A leucine on one helix of the target, flanked by a histidine, a phenylalanine and several charged side chains, lay at the heart of the site. The target was a GNAT family acetyltransferase from Bacillales, and the binder a 67-residue minibinder with three helices and a C-terminal tail. Every structure and outcome described here was computed, and none was measured.

Target sequence: MKKVKLVAHKEEFCEEIFRLSSMPAIKDALGLPDGTLDDTIHFSRLVREEEKAGTRIARVILNEHNQLVGLTDLMFIDHAKRSCHIGTWIGQEYWGQGFNEASKVEILKIAFEDLGLSRVFAGARTVNIRSQKAQEKLPFISLHVEGEFPEEHQALENKEKQPCVLHVFRKEDFQAYLASIDIQEE

Starting binder sequence: SDELLTDDEILETAPAIREIQALLTAGKSYRETFATLRRRYTERQVRRHFRLWAPVYGGSAGNRISS

Predicted complex (target, then binder):
Amino acid sequence: MKKVKLVAHKEEFCEEIFRLSSMPAIKDALGLPDGTLDDTIHFSRLVREEEKAGTRIARVILNEHNQLVGLTDLMFIDHAKRSCHIGTWIGQEYWGQGFNEASKVEILKIAFEDLGLSRVFAGARTVNIRSQKAQEKLPFISLHVEGEFPEEHQALENKEKQPCVLHVFRKEDFQAYLASIDIQEE
Amino acid sequence: SDELLTDDEILETAPAIREIQALLTAGKSYRETFATLRRRYTERQVRRHFRLWAPVYGGSAGNRISS
Repeated sequence: MKKVKLVAHKEEFCEEIFRLSSMPAIKDALGLPDGTLDDTIHFSRLVREEEKAGTRIARVILNEHNQLVGLTDLMFIDHAKRSCHIGTWIGQEYWGQGFNEASKVEILKIAFEDLGLSRVFAGARTVNIRSQKAQEKLPFISLHVEGEFPEEHQALENKEKQPCVLHVFRKEDFQAYLASIDIQEE
Repeated sequence: SDELLTDDEILETAPAIREIQALLTAGKSYRETFATLRRRYTERQVRRHFRLWAPVYGGSAGNRISS
């Protein structure tokens, strides 16, 4: 598996976050308007406030050379339901190198082991074929759980104002996956 | 292009973008949400709150590319 390190946001990362997120492939996927470095600094400060409030884990993804390759977050953390949502983006120049799966494995360890959550939701608009295909490649994801979690699905569609798919990572499926790759390394 | 927000402005913005998120997930339209925030903020402030809400909480969370 590709090696990554998840680190907390720092203002020193904002120039590279801005550079990668401003590329058309990423900007369009995130729904971002044209912006400035100051917008990225504000974003970084705001996600740190949400982390202090206990509703978010916000992480910068570094490769083994300490280069910033993307961001990954747990959002809308709900301790009563033991659930949250996940969002990840990888800079276009780093696509196809395994960073998406590697970063999700590391942040799901935070969700399931450190925070004691049981479920992590991933969603996409039905028109977003790229995001859906990327999610479908993950070996530990359960696809199409809209019928099982109708309230979470409705909240997502309310926010997006469009039809959406809803998927889930379950703690037990993730732990089984981790055990399978540890056996191979032995 | 814009000057950096102060620490106090960030602390004021954080609950405002949470309110945008809460209203939208409850099914309010963008117009209804805008009107609600306009009761406490200027038009320029509300436009900035929406601009900052989008990357933090917005619909792009479900549209992120993973490669």

Each mutant was compared with the parent sequence, the best design up to that point. Mutated residues are the binder's, and the contact partners named for them are the target's.

The first mutant carried glutamine in place of Leu5, glutamate in place of Tyr57 and tyrosine in place of Gly59. Leu5, in the N-terminal loop, had rested on His42 and made backbone hydrogen bonds to His42 and Arg45. Tyr57, in helix 3, had hydrogen-bonded to Glu50 and Lys159 and lain against Phe76, while Gly59 only grazed the target. The mutant ranked far worse, and no reliable pose emerged. One possible cause was a new carboxylate facing the target's Glu50.

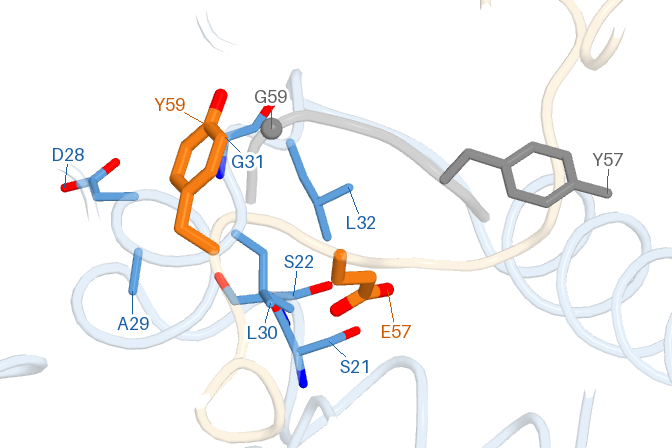
Glutamate in place of Tyr57 and tyrosine in place of Gly59, drawn with target Asp28, Ala29 and Leu30 (old side chains gray, new ones orange, target residues blue). Each close-up shows one of several predicted models, with close polar atoms joined by dashes; the text counts only contacts that most of the models share.

Next came glutamate in place of Asp2, phenylalanine in place of Leu5 and valine in place of Leu52. Asp2 had brushed Asp38, Leu5 had sat on His42, and Leu52 in helix 3 had covered His42 and Leu46. The calculation strongly disfavored this mutant and could not place it with confidence. Reshaping both leucines around the target's His42 may have spoiled the fit.

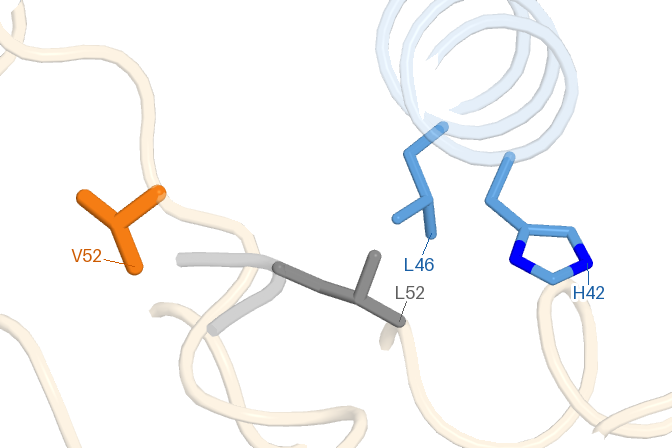
Valine in place of Leu52, with target His42 and Leu46.

Glycine in place of Leu5, the His42 partner, was combined with phenylalanine in place of Leu11 and leucine in place of Ile17. In helix 1, Leu11 had skimmed Glu49 and Ile17 had pressed on Leu46. This mutant ranked far worse, with no dependable pose. Position 5 was the common thread so far, although it had never been changed alone.

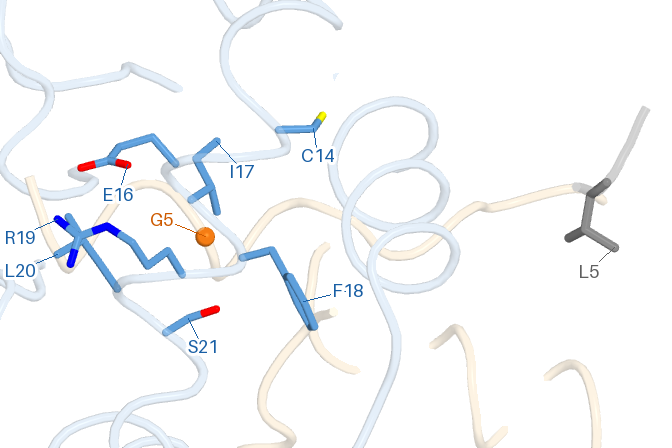
Glycine in place of Leu5, drawn with target Phe18, Arg19 and Leu20.

Another mutant had glutamate in place of Ile10, leucine in place of Thr25 and glycine in place of Ser67. Ile10 had lain against Arg45 and Leu46, Thr25 had contacted Asn158 and Lys159, and the terminal Ser67 had been loosely near Trp95. It was heavily disfavored, and its pose was uncertain. A charge against the target's nonpolar Leu46 was a plausible liability.

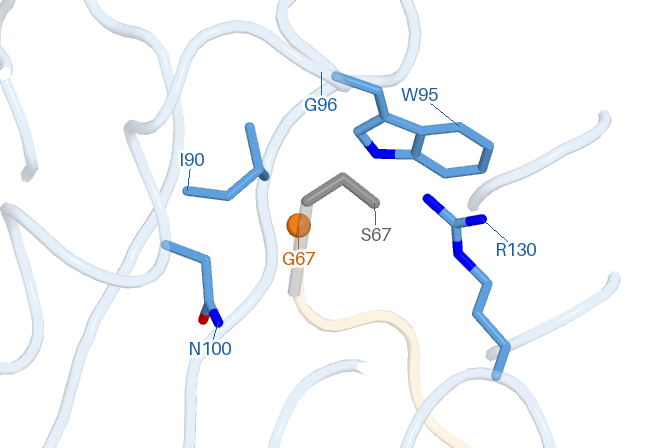
Glycine in place of Ser67, with target Trp95, Gly96 and Asn100.

Asparagine in place of Gln21, serine in place of Thr25 and methionine in place of Pro55 were tested together. In helix 1, Gln21 had touched Phe76, and Thr25 had met Asn158 and Lys159; in helix 3, Pro55 had touched Phe43. The mutant ranked better and became the parent sequence. Asn21 kept Phe76, Ser25 kept the backbone hydrogen bond to Asn158, and Met55 reached Leu32 and Asp39 as well as Phe43. The long, flexible methionine probably filled this patch more fully, though its contribution was not isolated.

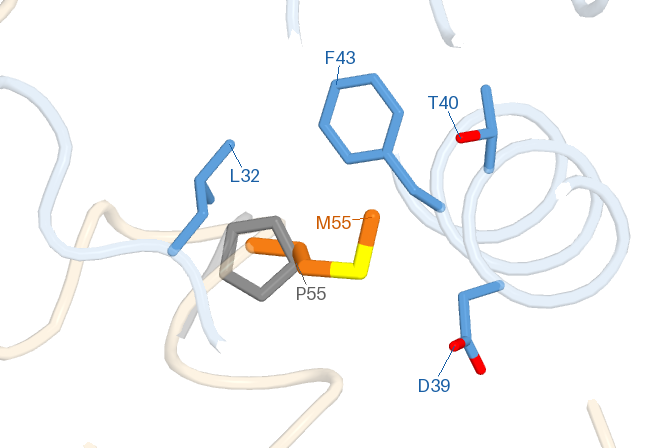
Methionine in place of Pro55, with target Leu32, Asp39 and Phe43.

The next mutations were alanine in place of Leu24, glycine in place of Lys28 and glutamate in place of Ala54. Leu24 had made glancing contact near Lys159, as had Ala54 near Pro33, and Lys28 had a backbone hydrogen bond to Lys161. The ranking was essentially unchanged, so the parent sequence was kept. Gly28 preserved that bond and the other two stayed peripheral, suggesting that these side chains mattered little.

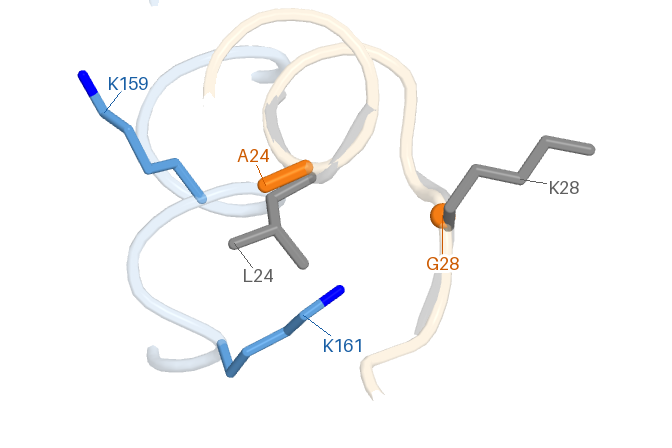
Alanine in place of Leu24 and glycine in place of Lys28, with target Lys159 and Lys161.

Alanine in place of Val56 was joined by phenylalanine in place of Tyr57 and lysine in place of Arg64. Val56 had packed against Leu46 and Val47, Tyr57 had bonded to Glu50, and Arg64 in the tail had lain along Leu30, Gly87 and Thr88. The calculation disfavored the mutant. Ala56 touched Phe43 but not Leu46 or Val47, Phe57 kept Phe76 but had no hydroxyl for Glu50, and Lys64 shifted toward Ile90 and Trp95. The losses in helix 3 offered a likely explanation.

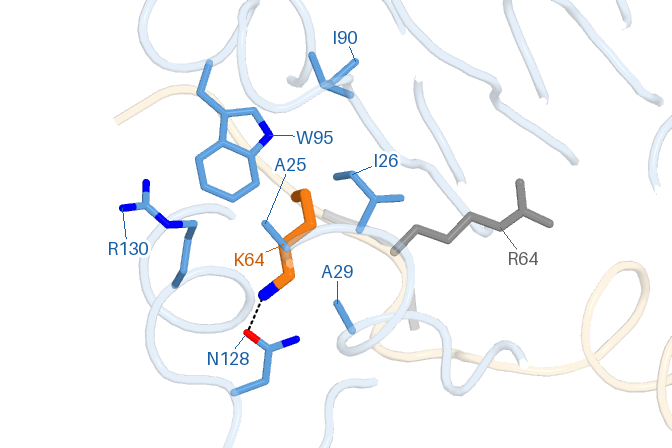
Lysine in place of Arg64, with target Ile26, Ala29, Ile90 and Trp95.

A further mutant carried isoleucine in place of Leu52, glycine in place of Tyr57 and glutamate in place of Arg64, residues that had contacted His42 and Leu46, Glu50 and Phe76, and Leu30 and Thr88, respectively. It ranked far worse. Ile52 exchanged Leu46 for Asp39, Gly57 scarcely reached the target, and Glu64 found no stable partner. Binder Leu5 also lost its backbone hydrogen bonds, so the changes in helix 3 may have unsettled the wider interface.

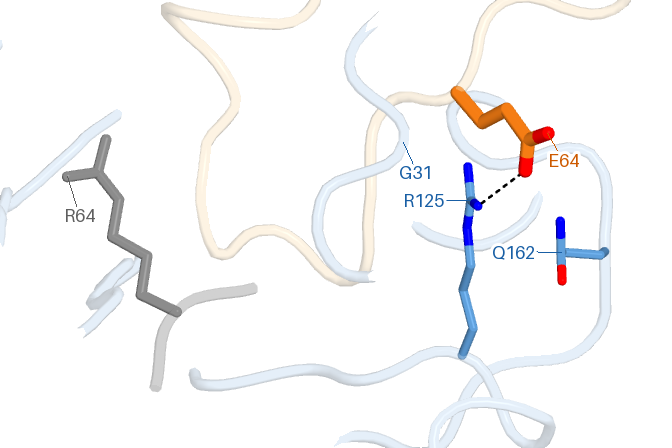
Glutamate in place of Arg64, with target Gly31, Arg125 and Gln162.

Isoleucine in place of Val56, the partner of Leu46 and Val47, came with tyrosine in place of Asn63 and valine in place of Ile65. Asn63 had been only lightly engaged, whereas Ile65 had nestled against Ile26, Ala29 and Trp95 and paired its backbone with Ile90. The mutant ranked worse. Ile56 added Phe43 and Tyr63 reached Gly123 and Leu156, but Val65 lost Ile26 and the backbone pairing. That loss may have outweighed the gains.

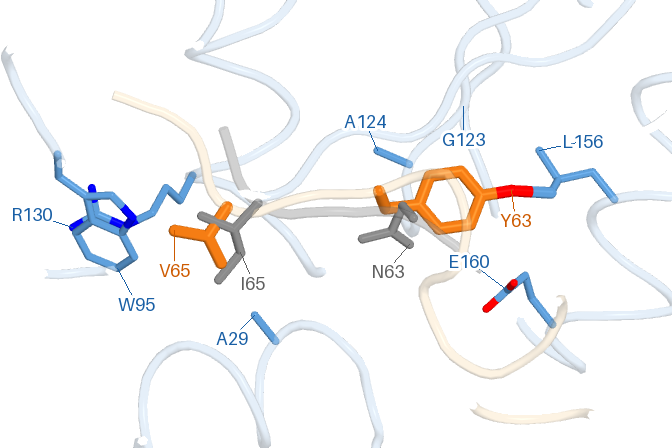
Tyrosine in place of Asn63 and valine in place of Ile65, with target Ala29, Trp95, Gly123 and Leu156.

The tail then received arginine in place of Asn63, glutamate in place of Arg64 and asparagine in place of Ser66. Asn63 had grazed Arg125, Arg64 had lain on Leu30 and Thr88, and Ser66 had touched Asn100. The calculation neither favored nor disfavored the mutant, and it was set aside. Glu64 formed a salt bridge with Lys104, Asn66 hydrogen-bonded to Asn100, and Arg63 stayed marginal. Glutamate at position 64 was thus tolerable here, pointing to helix 3 as the earlier source of trouble.

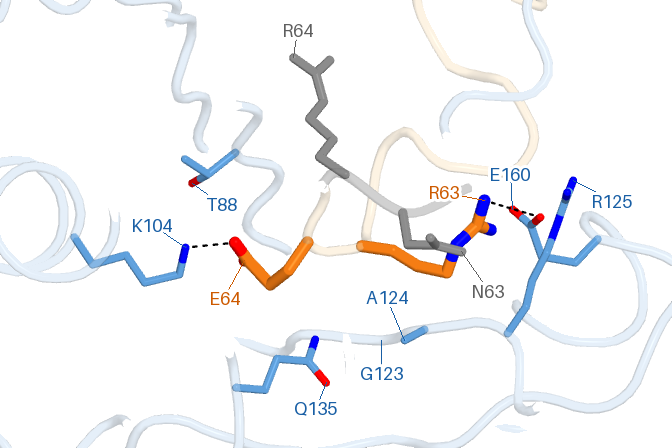
Arginine in place of Asn63 and glutamate in place of Arg64, with target Thr88, Lys104 and Gln135.

Tryptophan in place of Leu24 and lysine in place of Gly59, both at lightly contacting positions, accompanied tryptophan in place of Ile65, which had sat against Ala29 and Trp95. This combination was disfavored. Trp24 reached Lys161, Lys59 lay against the like-charged Arg125, and Trp65 left the Trp95 patch to pair its backbone with Thr88. Binder Tyr57 also lost its bond to Lys159. The indole at position 65 may have been too bulky for the original site.

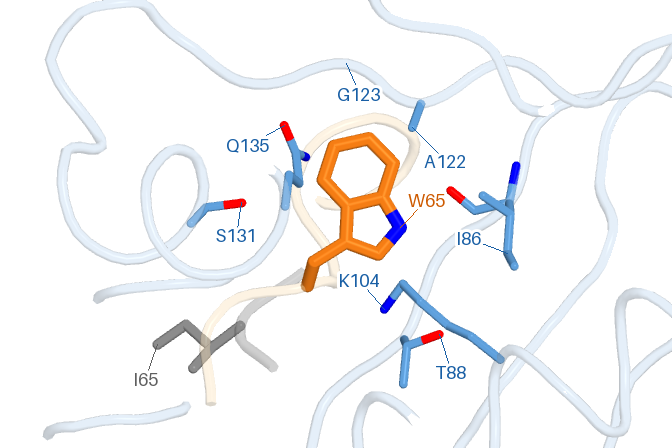
Tryptophan in place of Ile65, with target Ile86, Thr88 and Lys104.

Arginine in place of Glu3, leucine in place of Ala14 and aspartate in place of Ser60 followed. The old residues had only skirted the target: Glu3 near Asp38 and His42, Ala14 near Leu46 and Glu50, and Ser60 near Glu160. The calculation favored this mutant, which became the parent sequence. Arg3 remained peripheral, but Leu14 packed onto Leu46 and Glu50. Asp60 made a salt bridge with Arg125 and hydrogen bonds to its backbone and to Asn128. Added nonpolar cover and charge pairing together probably outweighed Asp60's proximity to Glu160 and the loss of binder Arg18's salt bridge to Glu50.

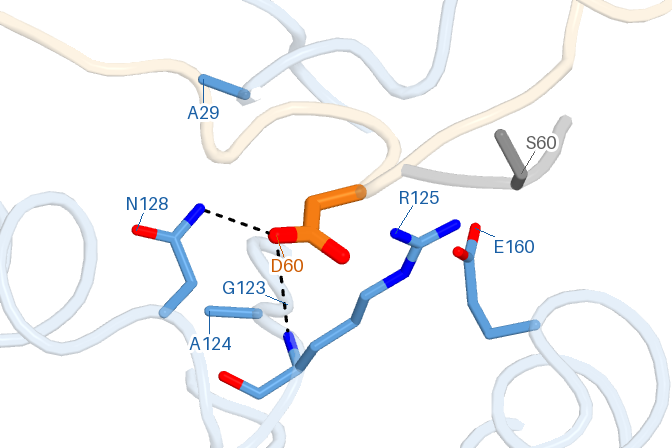
Aspartate in place of Ser60, with target Arg125, Asn128 and Glu160.

The next mutant had methionine in place of Leu37, alanine in place of Gly62 and arginine in place of Ser67. Leu37 in helix 2 had no lasting contact, Gly62 had hovered near Gly87, and Ser67 had paired its backbone with Gly96. It ranked about level and was not retained. Met37 and Ala62 added little, while Arg67 settled on Trp95 as binder Ile65 left it, perhaps an even trade.

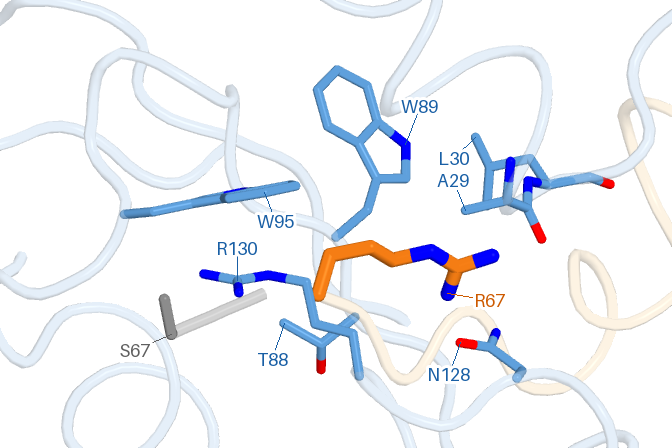
Arginine in place of Ser67, with target Trp89, Trp95 and Arg130.

Glutamate in place of Asp2, phenylalanine in place of Tyr30 and leucine in place of Ile65 were then combined. Asp2 had been free of the target, Tyr30 in helix 2 had leaned on Lys161, and Ile65 had contacted Ala29, Ile90, Trp95 and Arg130. No clear change in rank resulted. Glu2 brushed Asp38, Phe30 kept Lys161 and Leu65 moved to Leu30, suggesting that the tail had more than one acceptable arrangement.

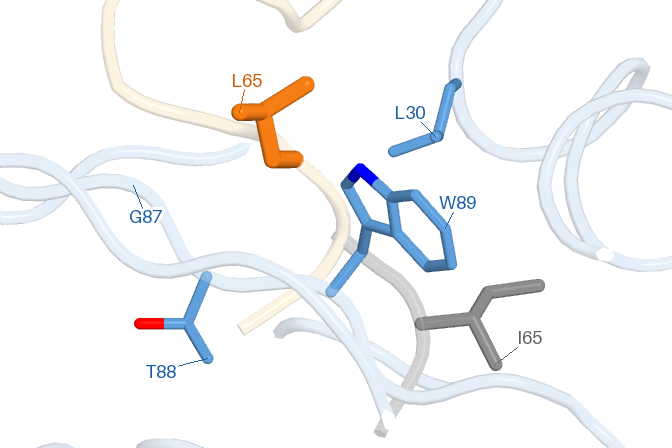
Leucine in place of Ile65, with target Leu30, Thr88 and Trp89.

A related mutant repeated glutamate in place of the unengaged Asp2 and phenylalanine in place of Tyr30, the Lys161 partner, now with alanine in place of Gly62, near Gly87. It too ranked alongside the parent sequence. Ala62 paired its backbone with Gly87, and Phe30 again held Lys161, so the tyrosine hydroxyl appeared dispensable.

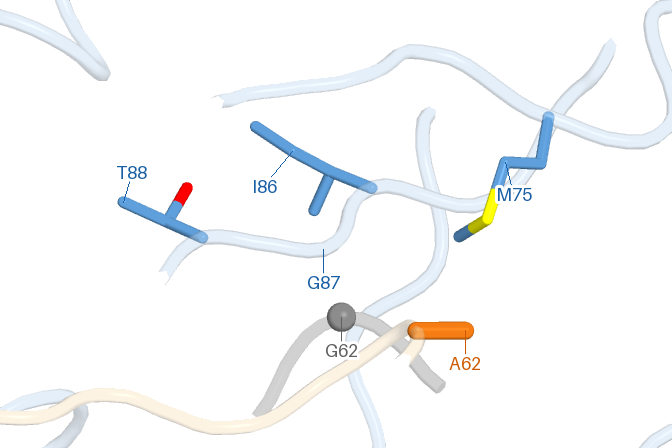
Alanine in place of Gly62, with target Ile86, Gly87 and Thr88.

Phenylalanine in place of Tyr41, a loop residue without a steady partner, was tested with alanine in place of the loosely held Gly62 and leucine in place of Ile65, from the Trp95 patch. The calculation showed no preference, and the parent sequence stood. Phe41 stayed unengaged, Ala62 touched Leu30, and Leu65 met Ile26 and Ala29 while keeping the Ile90 pairing. Binder Asp60 lost its hydrogen bonds to the Arg125 backbone and Asn128, a loss the new packing may have offset.

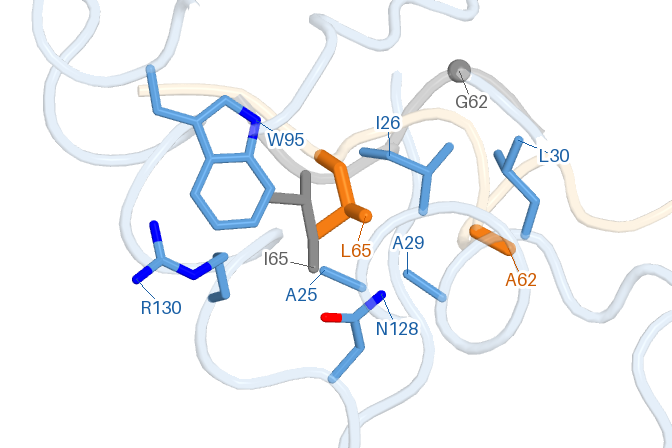
Alanine in place of Gly62 and leucine in place of Ile65, with target Ile26, Ala29 and Leu30.

Valine in place of Leu52 was combined with proline in place of Gly62 and tryptophan in place of Ser67. Leu52 had spanned His42 and Leu46, Gly62 had been near Gly87, and Ser67 had bonded to Gly96. The mutant ranked worse. Val52 kept only Leu46, neither Pro62 nor Trp67 held a contact, and binder Leu4, Ile17 and Val56 each lost some packing. A shorter side chain at position 52 and a stiffer tail could both have contributed.

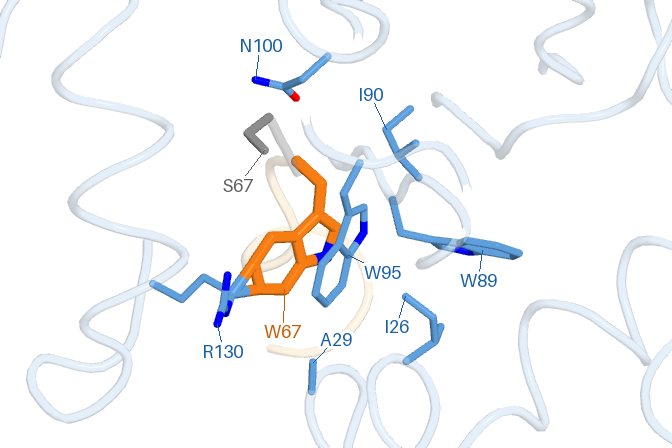
Tryptophan in place of Ser67, with target Ile90, Trp95 and Asn100.

The best design overall therefore carried Arg3, Leu14, Asn21, Ser25, Met55 and Asp60. It ranked better than the starting binder, and its interface was predicted with confidence.

Final binder sequence: SDRLLTDDEILETLPAIREINALLSAGKSYRETFATLRRRYTERQVRRHFRLWAMVYGGDAGNRISS

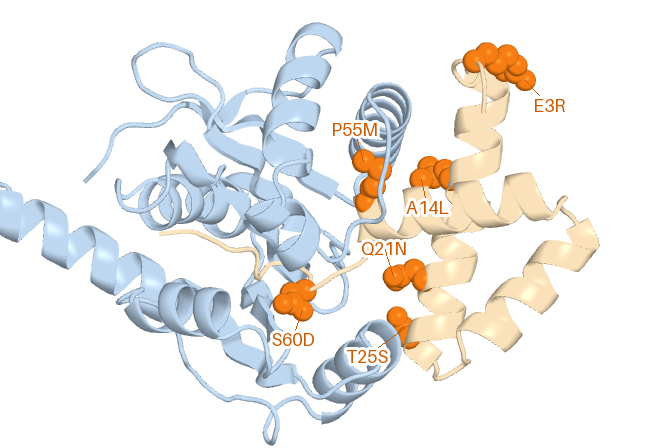
The final complex, with the target pale blue, the binder pale orange and side chains that differ from the start as orange spheres.

The predictions favored nonpolar cover over the target helix bearing His42, Phe43, Leu46 and Val47, supplied by binder Leu4, Leu5, Ile10, Leu14, Ile17, Leu52, Met55 and Val56. Around it they favored tyrosine at position 57, with its hydroxyl on target Glu50 and its ring on Phe76, and aspartate at position 60 facing target Arg125. The tail suited isoleucine or leucine at position 65, with a backbone free to pair with the target's strand around Thr88 and Ile90.

Every mutant that replaced binder Leu5, Ile10, Ile17, Leu52, Val56 or Tyr57 was disfavored, as were those with valine or tryptophan at position 65 or proline at position 62. Because mutations always came in groups, these preferences remained inferences. On that basis, the predictions favored keeping the nonpolar core and its tyrosine intact, keeping charge away from target Leu46, and extending lightly engaged positions toward chemically matched partners.